# Substitutions in a minibinder against a Bacteroidota IS200-like transposase domain

A tryptophan, with its broad ring and hydrogen-bonding NH, marked one side of the site on this transposase IS200-like domain-containing protein from Bacteroidota. Beside it lay a helix bearing small, aromatic and basic residues, and beyond that a strand. A 69-residue minibinder faced this surface with a β-sheet. All structures and binding effects described here were computed, not measured.

Target sequence: MGQSLSQMYIHLVFGTKGRNNYLTPAIEKRVHAYLAGTLQQYESPALIINSVPDHVHILFRLSKNYALAKIVEEVKKESSKWIKTIEGGTKLFKWQIGYGAFSVSSSKVEVVKRYIENQKEHHGYQTFQEEIEQFATEYVIIEYDPKYFWD

Starting binder: MLTIEEIMEKLNAVRIEKLSNGDYILYLSDDDDDDDSEYKEAYVFLSSDDDYLVVLYGESGVVGPVYKF

Predicted starting complex, target first:
């Protein structure tokens, strides 16, 4: 077989159901590790993962072999089940149903990485909802409906 | 498939903690801080295919290499 060149970066964002503060410092590192390992199973390695208590940001390279929706569905399902098994995790844990996923050009990868690195500082001044509204503007999102996106 | 002991050896881990859910934390060597300290720990869990997934990580937000054994 010949080689197909596919190098697509995705900035993936999703929150906890109801924007509850379930992603505490006590579990945060393990959650990031589990998400990274699960993404690797779908040939979609993460470049960076960071979170604040009510949502997570992931920059990853999308596999050419799996649909984005499949990857996100499995990652959310498996991590939600796993979080319920760990010390410090809540049995009430759920992710929101939806997610935001935005393509990132290779020239913007480092900018987005730094943005994700600084999430805790960033959300000292901005809520998750305000952040998504800003993304809708900056990414020129065609079909954002806050009635359906939030739960 | 490697055993958890073989994985410890490959990573030069100095301590292991088995968690109540069956996962592990491997603590990597920190007695020599000559700048390979970006990853201090590894989280280990089994995939659905019964391979170990090993994720190195450091400070909050930094996720390192993922290995499969």
């Amino acid at each position: 077989m010949g080689q197909s060149l596919s190098q697509m970066y995705i900035h993936l964002v999703f929150g906890t159901k109801g924007r509850n503060n379930y992603l505490t410092p006590a579990i945060e590192k393990r959650v990031h590790a589990y998400l990274a390992g699960t993404l690797q199973q779908y040939e979609s390695p993460a470049l960076i993962i960071n979170s604040v208590p009510d949502h997570v940001h992931i920059l990853f390279r999308l596999s050419k072999n799996y649909a984005l929706a499949k990857i996100v569905e499995e990652v959310k399902k498996e991590s939600s089940k796993w979080i319920k098994t760990i010390e410090g995790g809540t049995k009430l844990f759920k992710w929101q149903i939806g997610y935001g996923a935005f393509s990132v050009s290779s020239s913007k990868v480092e900018v987005v990485k730094r943005y994700i690195e600084n999430q805790k500082e960033h959300h000292g001044y901005q809520t998750f909802q305000e952040e998504i509204e800003q993304f809708a503007t900056e990414y020129v999102i065609i079909e954002y409906d806050p009635k359906y996106f939030w739960d | 498939m490697l055993t958890i002991e073989e994985i410890m050896e490959k990573l030069n881990a100095v301590r292991i903690e088995k968690l109540s859910n069956g996962d592990y934390i491997l603590y990597l060597s920190d007695d020599d801080d000559d700048d390979d300290s970006e990853y201090k720990e590894a989280y280990v869990f089994l995939s659905s295919d019964d391979d170990y997934l090993v994720v190195l990580y450091g400070e909050s937000g930094v996720v390192g290499p993922v290995y499969k054994f």

Substitutions were made in the binder, and each mutant was compared with the baseline, the best design up to that point.

## Phe45Met/Tyr57Arg

Phe45Met/Tyr57Arg reduced predicted binding. Phe45, on the binder's third strand, had rested on target Tyr34 and Gly37, whereas methionine only grazed Ala33. Arg57, on the fourth strand, kept the contact with target Lys29 but brought two positive charges together. The binder shifted and lost its hydrogen bonds to target Trp82 and Thr85. Poorer packing and repulsion may both have contributed.

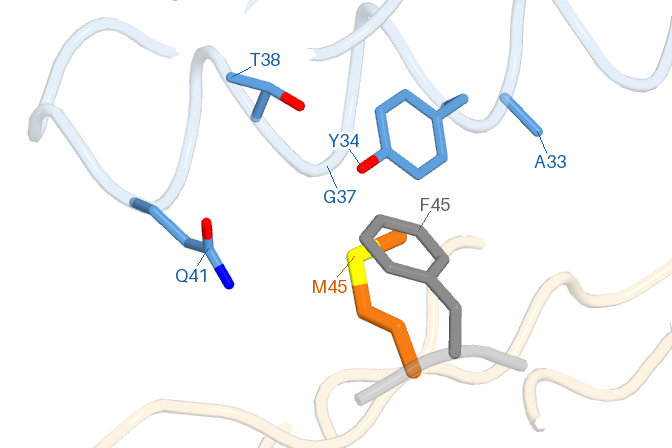
Phe45Met near target Ala33, Tyr34 and Gly37, with the old side chain gray, the new one orange and target residues blue. These views use one predicted model apiece and draw its polar contacts as dashes; some don't hold up in repeat predictions, and the text doesn't count them.

## Tyr43Trp/Val63Phe

Tyr43Trp/Val63Phe lowered predicted affinity. Tyr43, on the third strand, had contacted target Arg30, Ala33 and Trp82, hydrogen-bonding to the last; tryptophan retained only Arg30. On the fifth strand, Phe63 exchanged target His32 for Ala36, Ala46 and Ile48 while keeping Ile49. The added hydrophobic contact apparently did not compensate for losses elsewhere.

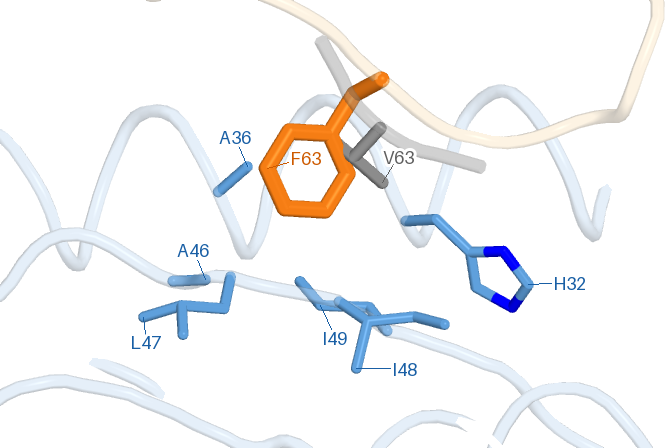
Val63Phe beside target Ala36, Ala46, Ile48 and Ile49.

## Asp23Phe/Phe45Val

Asp23Phe/Phe45Val appeared strongly unfavorable to predicted binding, and the mutant could not be placed reliably. Phenylalanine could not accept the hydrogen bond that second-strand Asp23 had received from target Trp82, and valine was probably too short to cover target Tyr34 and Gly37.

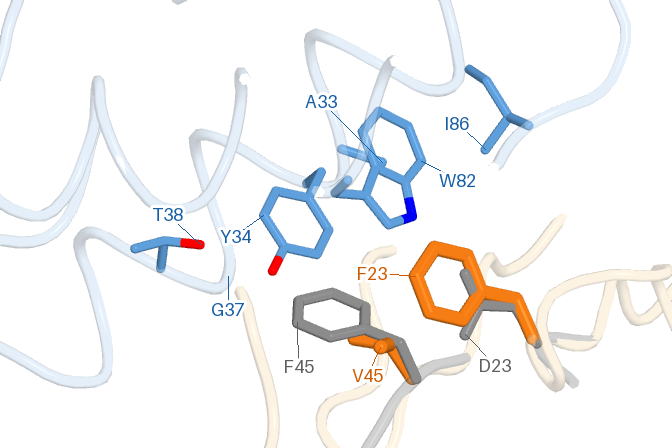
Asp23Phe/Phe45Val laid onto the baseline pose, near target Tyr34, Gly37 and Trp82.

## Tyr43Glu/Phe45Gln

Tyr43Glu/Phe45Gln severely hurt modelled binding, leaving no trustworthy binding mode. Two rings that had covered the target from Arg30 to Gly37 became flexible polar chains. Glutamate might have complemented target Arg30, but the lost packing presumably mattered more.

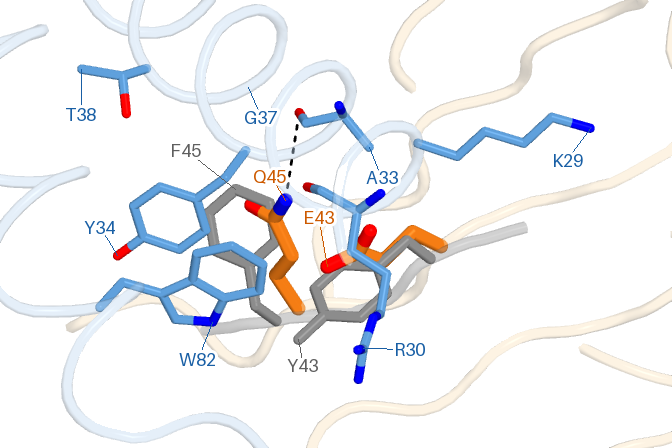
Tyr43Glu/Phe45Gln with target Arg30, Ala33, Tyr34 and Trp82.

## Phe45Glu/Tyr57Phe

Introducing Phe45Glu/Tyr57Phe brought a steep decline in predicted binding, with an uncertain pose. Phe57 removed only a hydroxyl from the ring beside target Lys29. Glu45 was the likelier cause, since covering target Tyr34 and Gly37 with a carboxylate would strip it of water without supplying a countercharge.

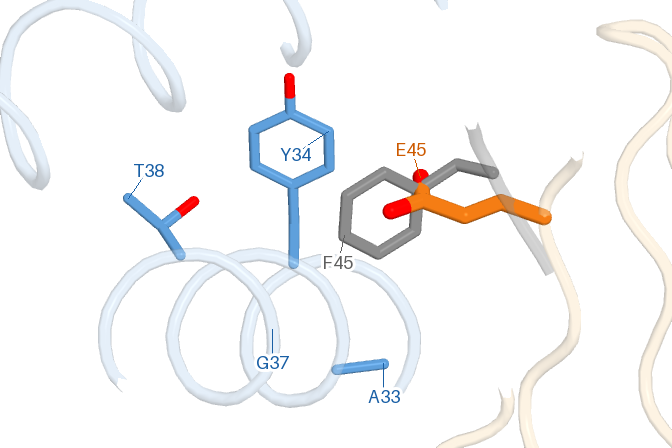
Phe45Glu facing target Ala33, Tyr34 and Gly37.

## Asp23Leu/Ser60Ala

With Asp23Leu/Ser60Ala, the design became a weaker predicted binder. Leu23 leaned on target Arg30 instead of hydrogen-bonding to Trp82. In a binder loop, Ser60 had hydrogen-bonded to target Glu28 and Lys120, whereas alanine merely brushed Ile48, Asn50 and Glu117. The pose shifted, plausibly because polar anchors were lost at both ends of the interface.

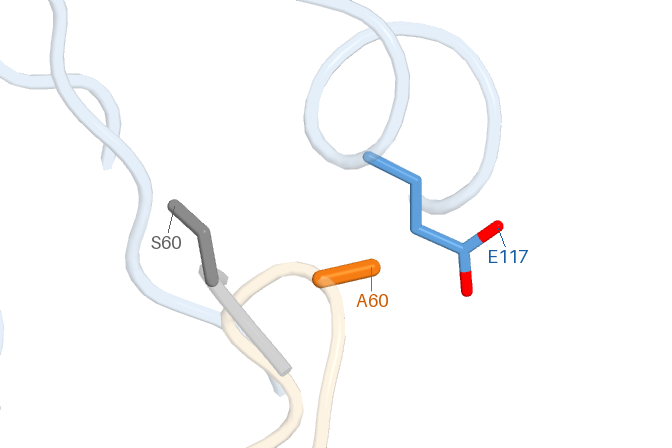
Ser60Ala near target Glu117, with the old binder laid onto the new pose.

## Tyr43Arg/Phe45Val

Tyr43Arg/Phe45Val greatly reduced computed binding, and no dependable complex emerged. Both third-strand rings were again removed. Arginine would have faced the like charges of target Lys29 and Arg30, while valine offered little surface to Tyr34.

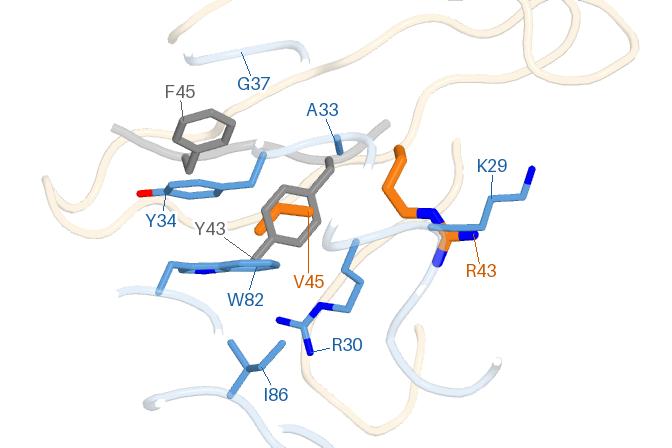
Tyr43Arg/Phe45Val with target Lys29, Arg30, Tyr34 and Trp82.

## Leu53Thr/Ser60Phe

Leu53Thr/Ser60Phe lowered expected affinity. Fourth-strand Leu53 had lain against target Gln41, but the shorter threonine scarcely reached Gly37. Phe60 gave up the serine's hydrogen bonds and only skimmed target Asn50, suggesting that a large hydrophobe suited these polar surroundings poorly. Binder Glu41 gained a salt bridge to target Lys29, evidently too little to compensate.

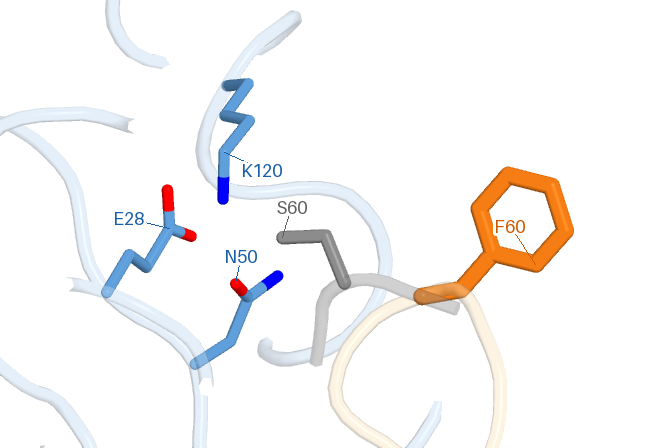
Ser60Phe among target Glu28, Asn50 and Lys120.

## Phe45His/Glu59Met

Phe45His/Glu59Met seemed highly unfavorable to predicted binding, with no well-defined pose. Histidine offered target Tyr34 and Gly37 a smaller, more polar ring. Fourth-strand Glu59 had made only glancing contact with target Lys29, although removing its charge may also have mattered.

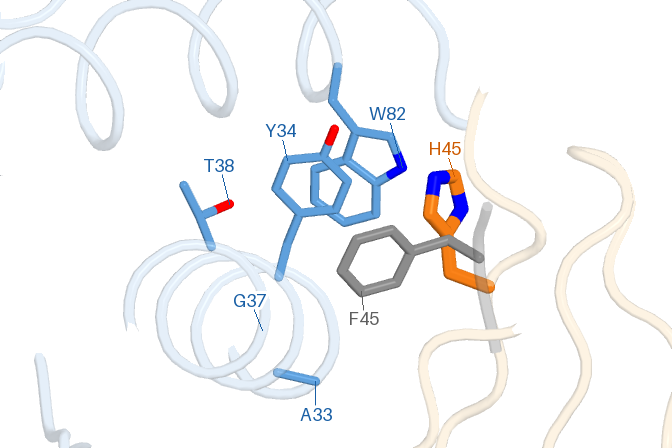
Phe45His opposite target Tyr34, Gly37 and Trp82.

## Val55Phe/Gly61Thr

Val55Phe/Gly61Thr badly hurt predicted binding and left the binder's placement unresolved. Fourth-strand Val55 had sat on target Ala33, and loop residue Gly61 had lain lightly against target His32 and Ile48 through Asn50. Added bulk at either position could have held the sheet away from the target.

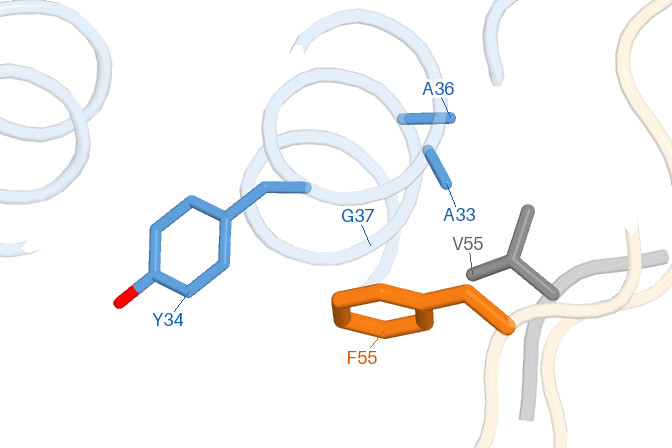
Val55Phe near target Ala33, Ala36 and Gly37.

## Asp23Ile/Val55Phe

Asp23Ile/Val55Phe produced a large decline in modelled binding, again without a credible pose. Isoleucine removed the acceptor for target Trp82. The recurrence of Phe55 suggested that there was little room over target Ala33, although this substitution was never tested alone.

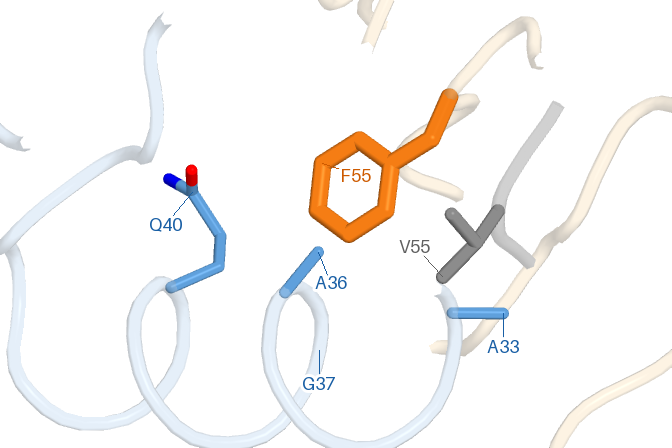
Val55Phe with target Ala33, Gly37 and Gln40.

## Ser47Arg/Asp50Gly

Ser47Arg/Asp50Gly yielded a stronger predicted binder and became the baseline. Direct contacts did not explain this: third-strand Arg47, like serine, hardly met target Gln41, and fourth-strand position 50 had no persistent partner before or after. The pose shifted, however. Binder Phe45 left target Gly37 and gained Ala33 and Trp82, while binder Tyr43 traded its packing on Trp82 for Lys29.

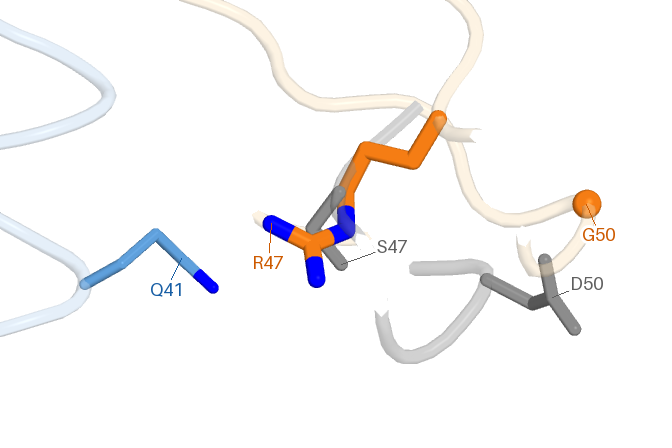
Ser47Arg/Asp50Gly and target Gln41.

## Asp23His/Tyr57Ile

Asp23His/Tyr57Ile reduced predicted binding relative to the new baseline. His23 kept the hydrogen bond to target Trp82 and added packing, but binder Asn21 no longer rested on target Thr85. Tyr57 had by now contacted target Lys29 and hydrogen-bonded to His32 and the Ile49 backbone; isoleucine touched only Ala33. Either the larger residue at 23 or the branched one at 57 may have fitted poorly.

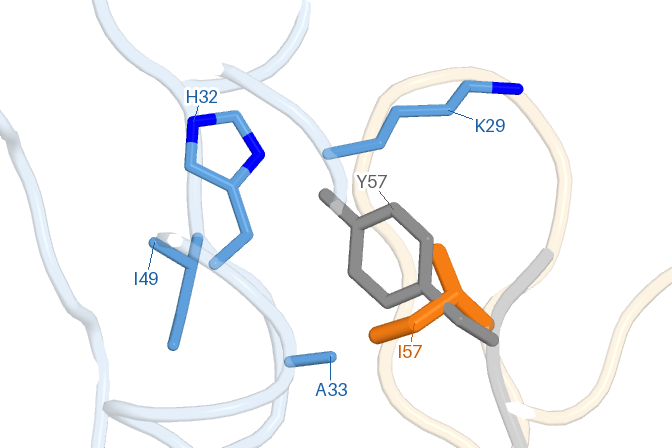
Tyr57Ile with target Lys29, His32, Ala33 and Ile49.

## Tyr43His/Val63Ala

Tyr43His/Val63Ala lowered computed affinity. His43 preserved the contacts with target Lys29, Arg30 and Ala33. In the shifted pose, Val63 had nestled among target Ala36 and Ala46 through Ile49. Alanine retained the backbone hydrogen bond to target Leu47 but packed only on Ala46, so an underfilled hydrophobic patch was the likelier explanation.

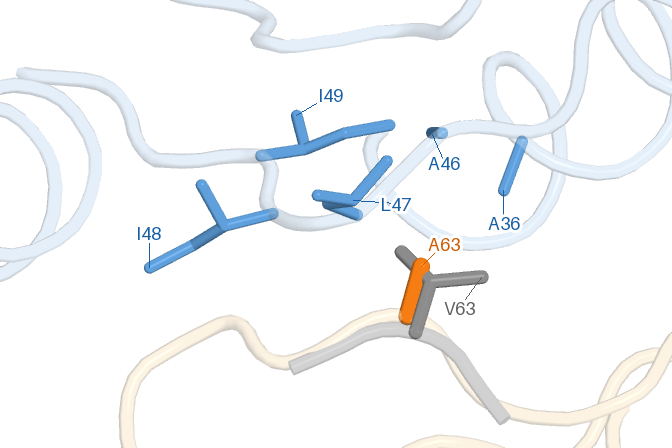
Val63Ala against target Ala36, Ala46, Leu47, Ile48 and Ile49.

## Leu53Gln/Val62Glu

Leu53Gln/Val62Glu appeared favorable to predicted binding and was carried forward. Gln53 kept the leucine's packing on target Gly37 and added a hydrogen bond to its backbone. Fifth-strand Val62 had only grazed target Leu47 and Ile48, whereas glutamate formed a salt bridge with Lys113. Binder Arg47 also gained hydrogen bonds to target Tyr34 and Thr38. Both substitutions found polar partners, and their contributions could not be separated.

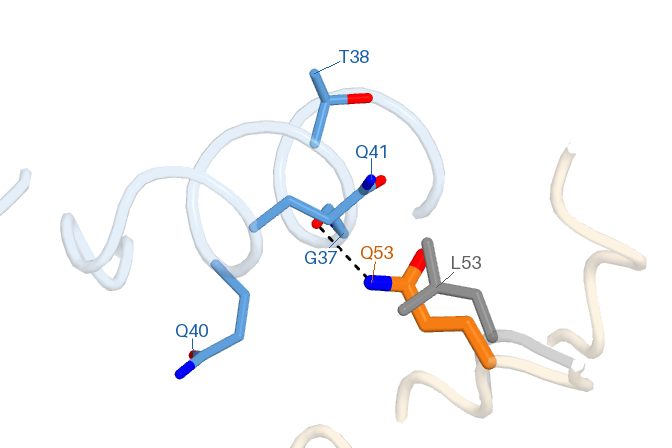
Leu53Gln beside target Gly37, Thr38 and Gln41.

## Tyr43Thr/Gln53Leu

Tyr43Thr/Gln53Leu sharply hurt predicted binding. Threonine made only faint contact with target Arg30 and Ala33, where the ring had packed. Restoring Leu53 removed the hydrogen bond to target Gly37, and binder Arg47 lost its bond to target Thr38 and its packing on Tyr34 and Gln41. This hinted that Gln53 helped position the arginine.

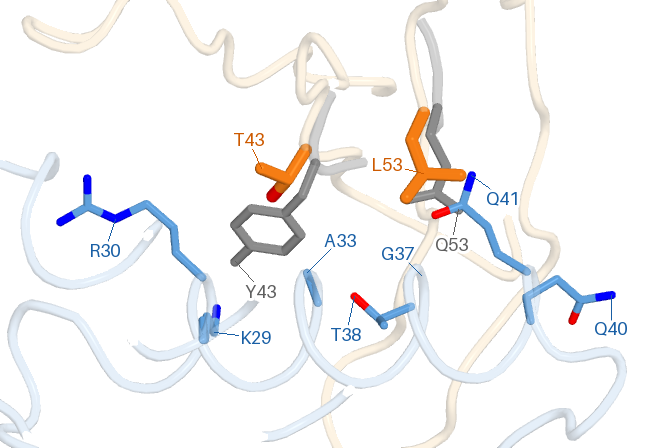
Tyr43Thr/Gln53Leu along target Arg30, Ala33, Gly37 and Gln41.

## Tyr43Phe/Arg47Gln

Tyr43Phe/Arg47Gln brought essentially no shift in predicted binding, and the baseline was kept. Phe43 reproduced the packing on target Lys29, Arg30 and Ala33, suggesting that the hydroxyl was dispensable in this pose. Arg47 had hydrogen-bonded to target Tyr34, Thr38 and Gln41 and formed a salt bridge with Glu78; glutamine kept only the bond to Gln41. That network either contributed less than its extent implied or was offset, perhaps by a new salt bridge from binder Glu41 to target Lys29.

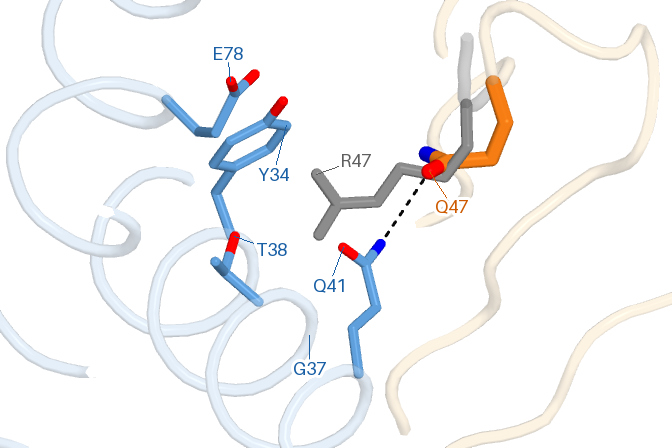
Arg47Gln with target Tyr34, Thr38, Gln41 and Glu78.

## Tyr57Met/Ser60Asn

Tyr57Met/Ser60Asn gave a stronger predicted binder and was adopted as the baseline. Met57 relinquished the tyrosine's contacts with target Lys29, His32 and Ile49 and settled on Ala33. Asn60 packed against target Glu117 without the hydrogen bond that serine had made there. The contacts did not account for the gain. Ile57 had made the same exchange in a weaker mutant, so methionine's flexibility or the accompanying substitutions may have made the difference.

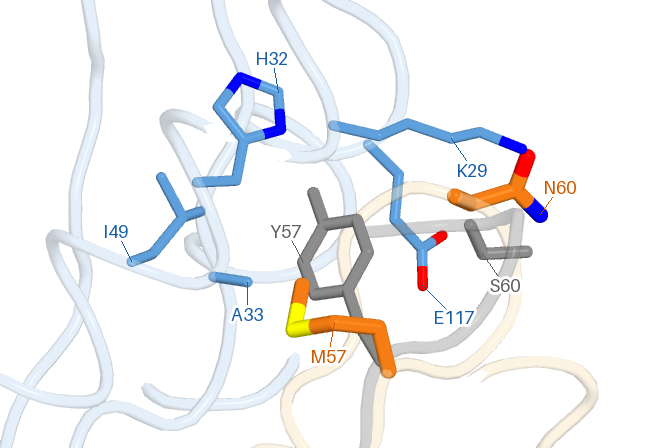
Tyr57Met/Ser60Asn near target His32, Ala33 and Glu117.

## Asp23Gln/Arg47Tyr

Asp23Gln/Arg47Tyr greatly reduced predicted binding. Gln23 hydrogen-bonded to and packed on target Trp82, but binder Asn21 lost its hold on target Thr85. Tyr47 only brushed target Tyr34 and Gln41, forfeiting all the arginine's polar bonds. Because Gln47 had been tolerated, the cause may have been the rigid ring or the disturbance at Thr85, more than the missing salt bridge.

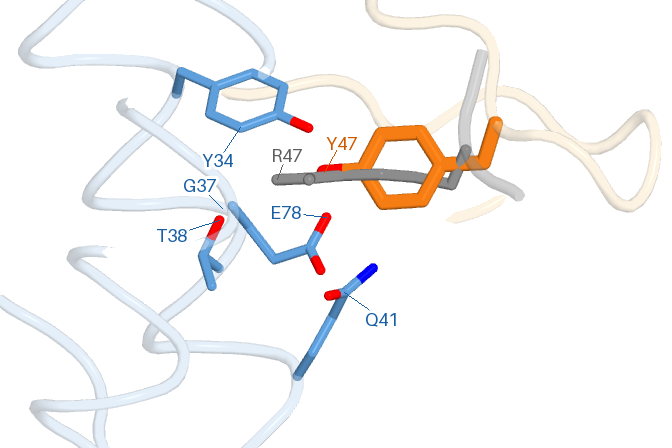
Arg47Tyr with target Tyr34, Thr38, Gln41 and Glu78.

## Final design and preferences of the target

The best design carried Ser47Arg/Asp50Gly/Leu53Gln/Tyr57Met/Ser60Asn/Val62Glu. It was predicted to bind far better than the starting binder, with a confidently modelled interface.

Final binder: MLTIEEIMEKLNAVRIEKLSNGDYILYLSDDDDDDDSEYKEAYVFLRSDGDYQVVLMGENGEVGPVYKF

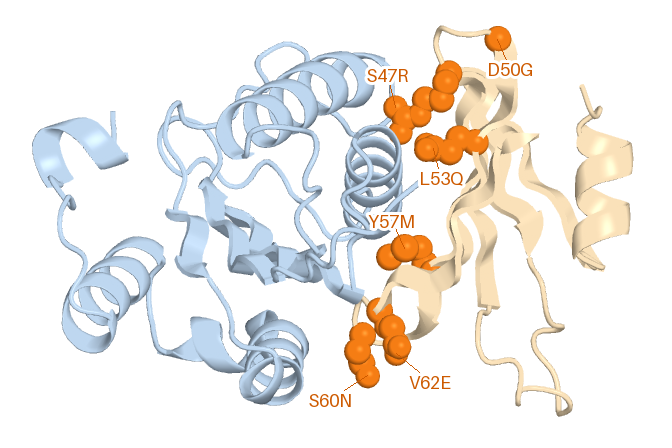
The final complex, with the target pale blue, the binder pale orange and side chains that differ from the start as orange spheres.

Because substitutions came in pairs, preferences at single positions remained inferences. The predictions favored an aromatic core on the binder: tyrosine or phenylalanine at 43 over target Lys29, Arg30 and Ala33, and phenylalanine at 45 against Ala33, Tyr34 and Trp82. Every mutant that replaced Phe45 fared worse. Compact Val55 and flexible Met57 completed the cover over target Ala33. Binder Val63 filled the patch around target Ala36 and Ile48, while the backbones of binder Gly61 and Val63 bonded to target Ile49 and Leu47.

Around this core, the predictions favored polar binder residues: Asp23 for target Trp82, Asn21 for Thr85, Gln53 for the Gly37 backbone and Glu62 for Lys113. Arginine or glutamine suited position 47 near target Gln41, and serine or asparagine suited 60 near Glu117. They argued against shrinking or charging the core rings, adding bulk at 55 or 61, placing positive charge beside target Lys29 and Arg30, and putting hydrophobic side chains at 23 or 60.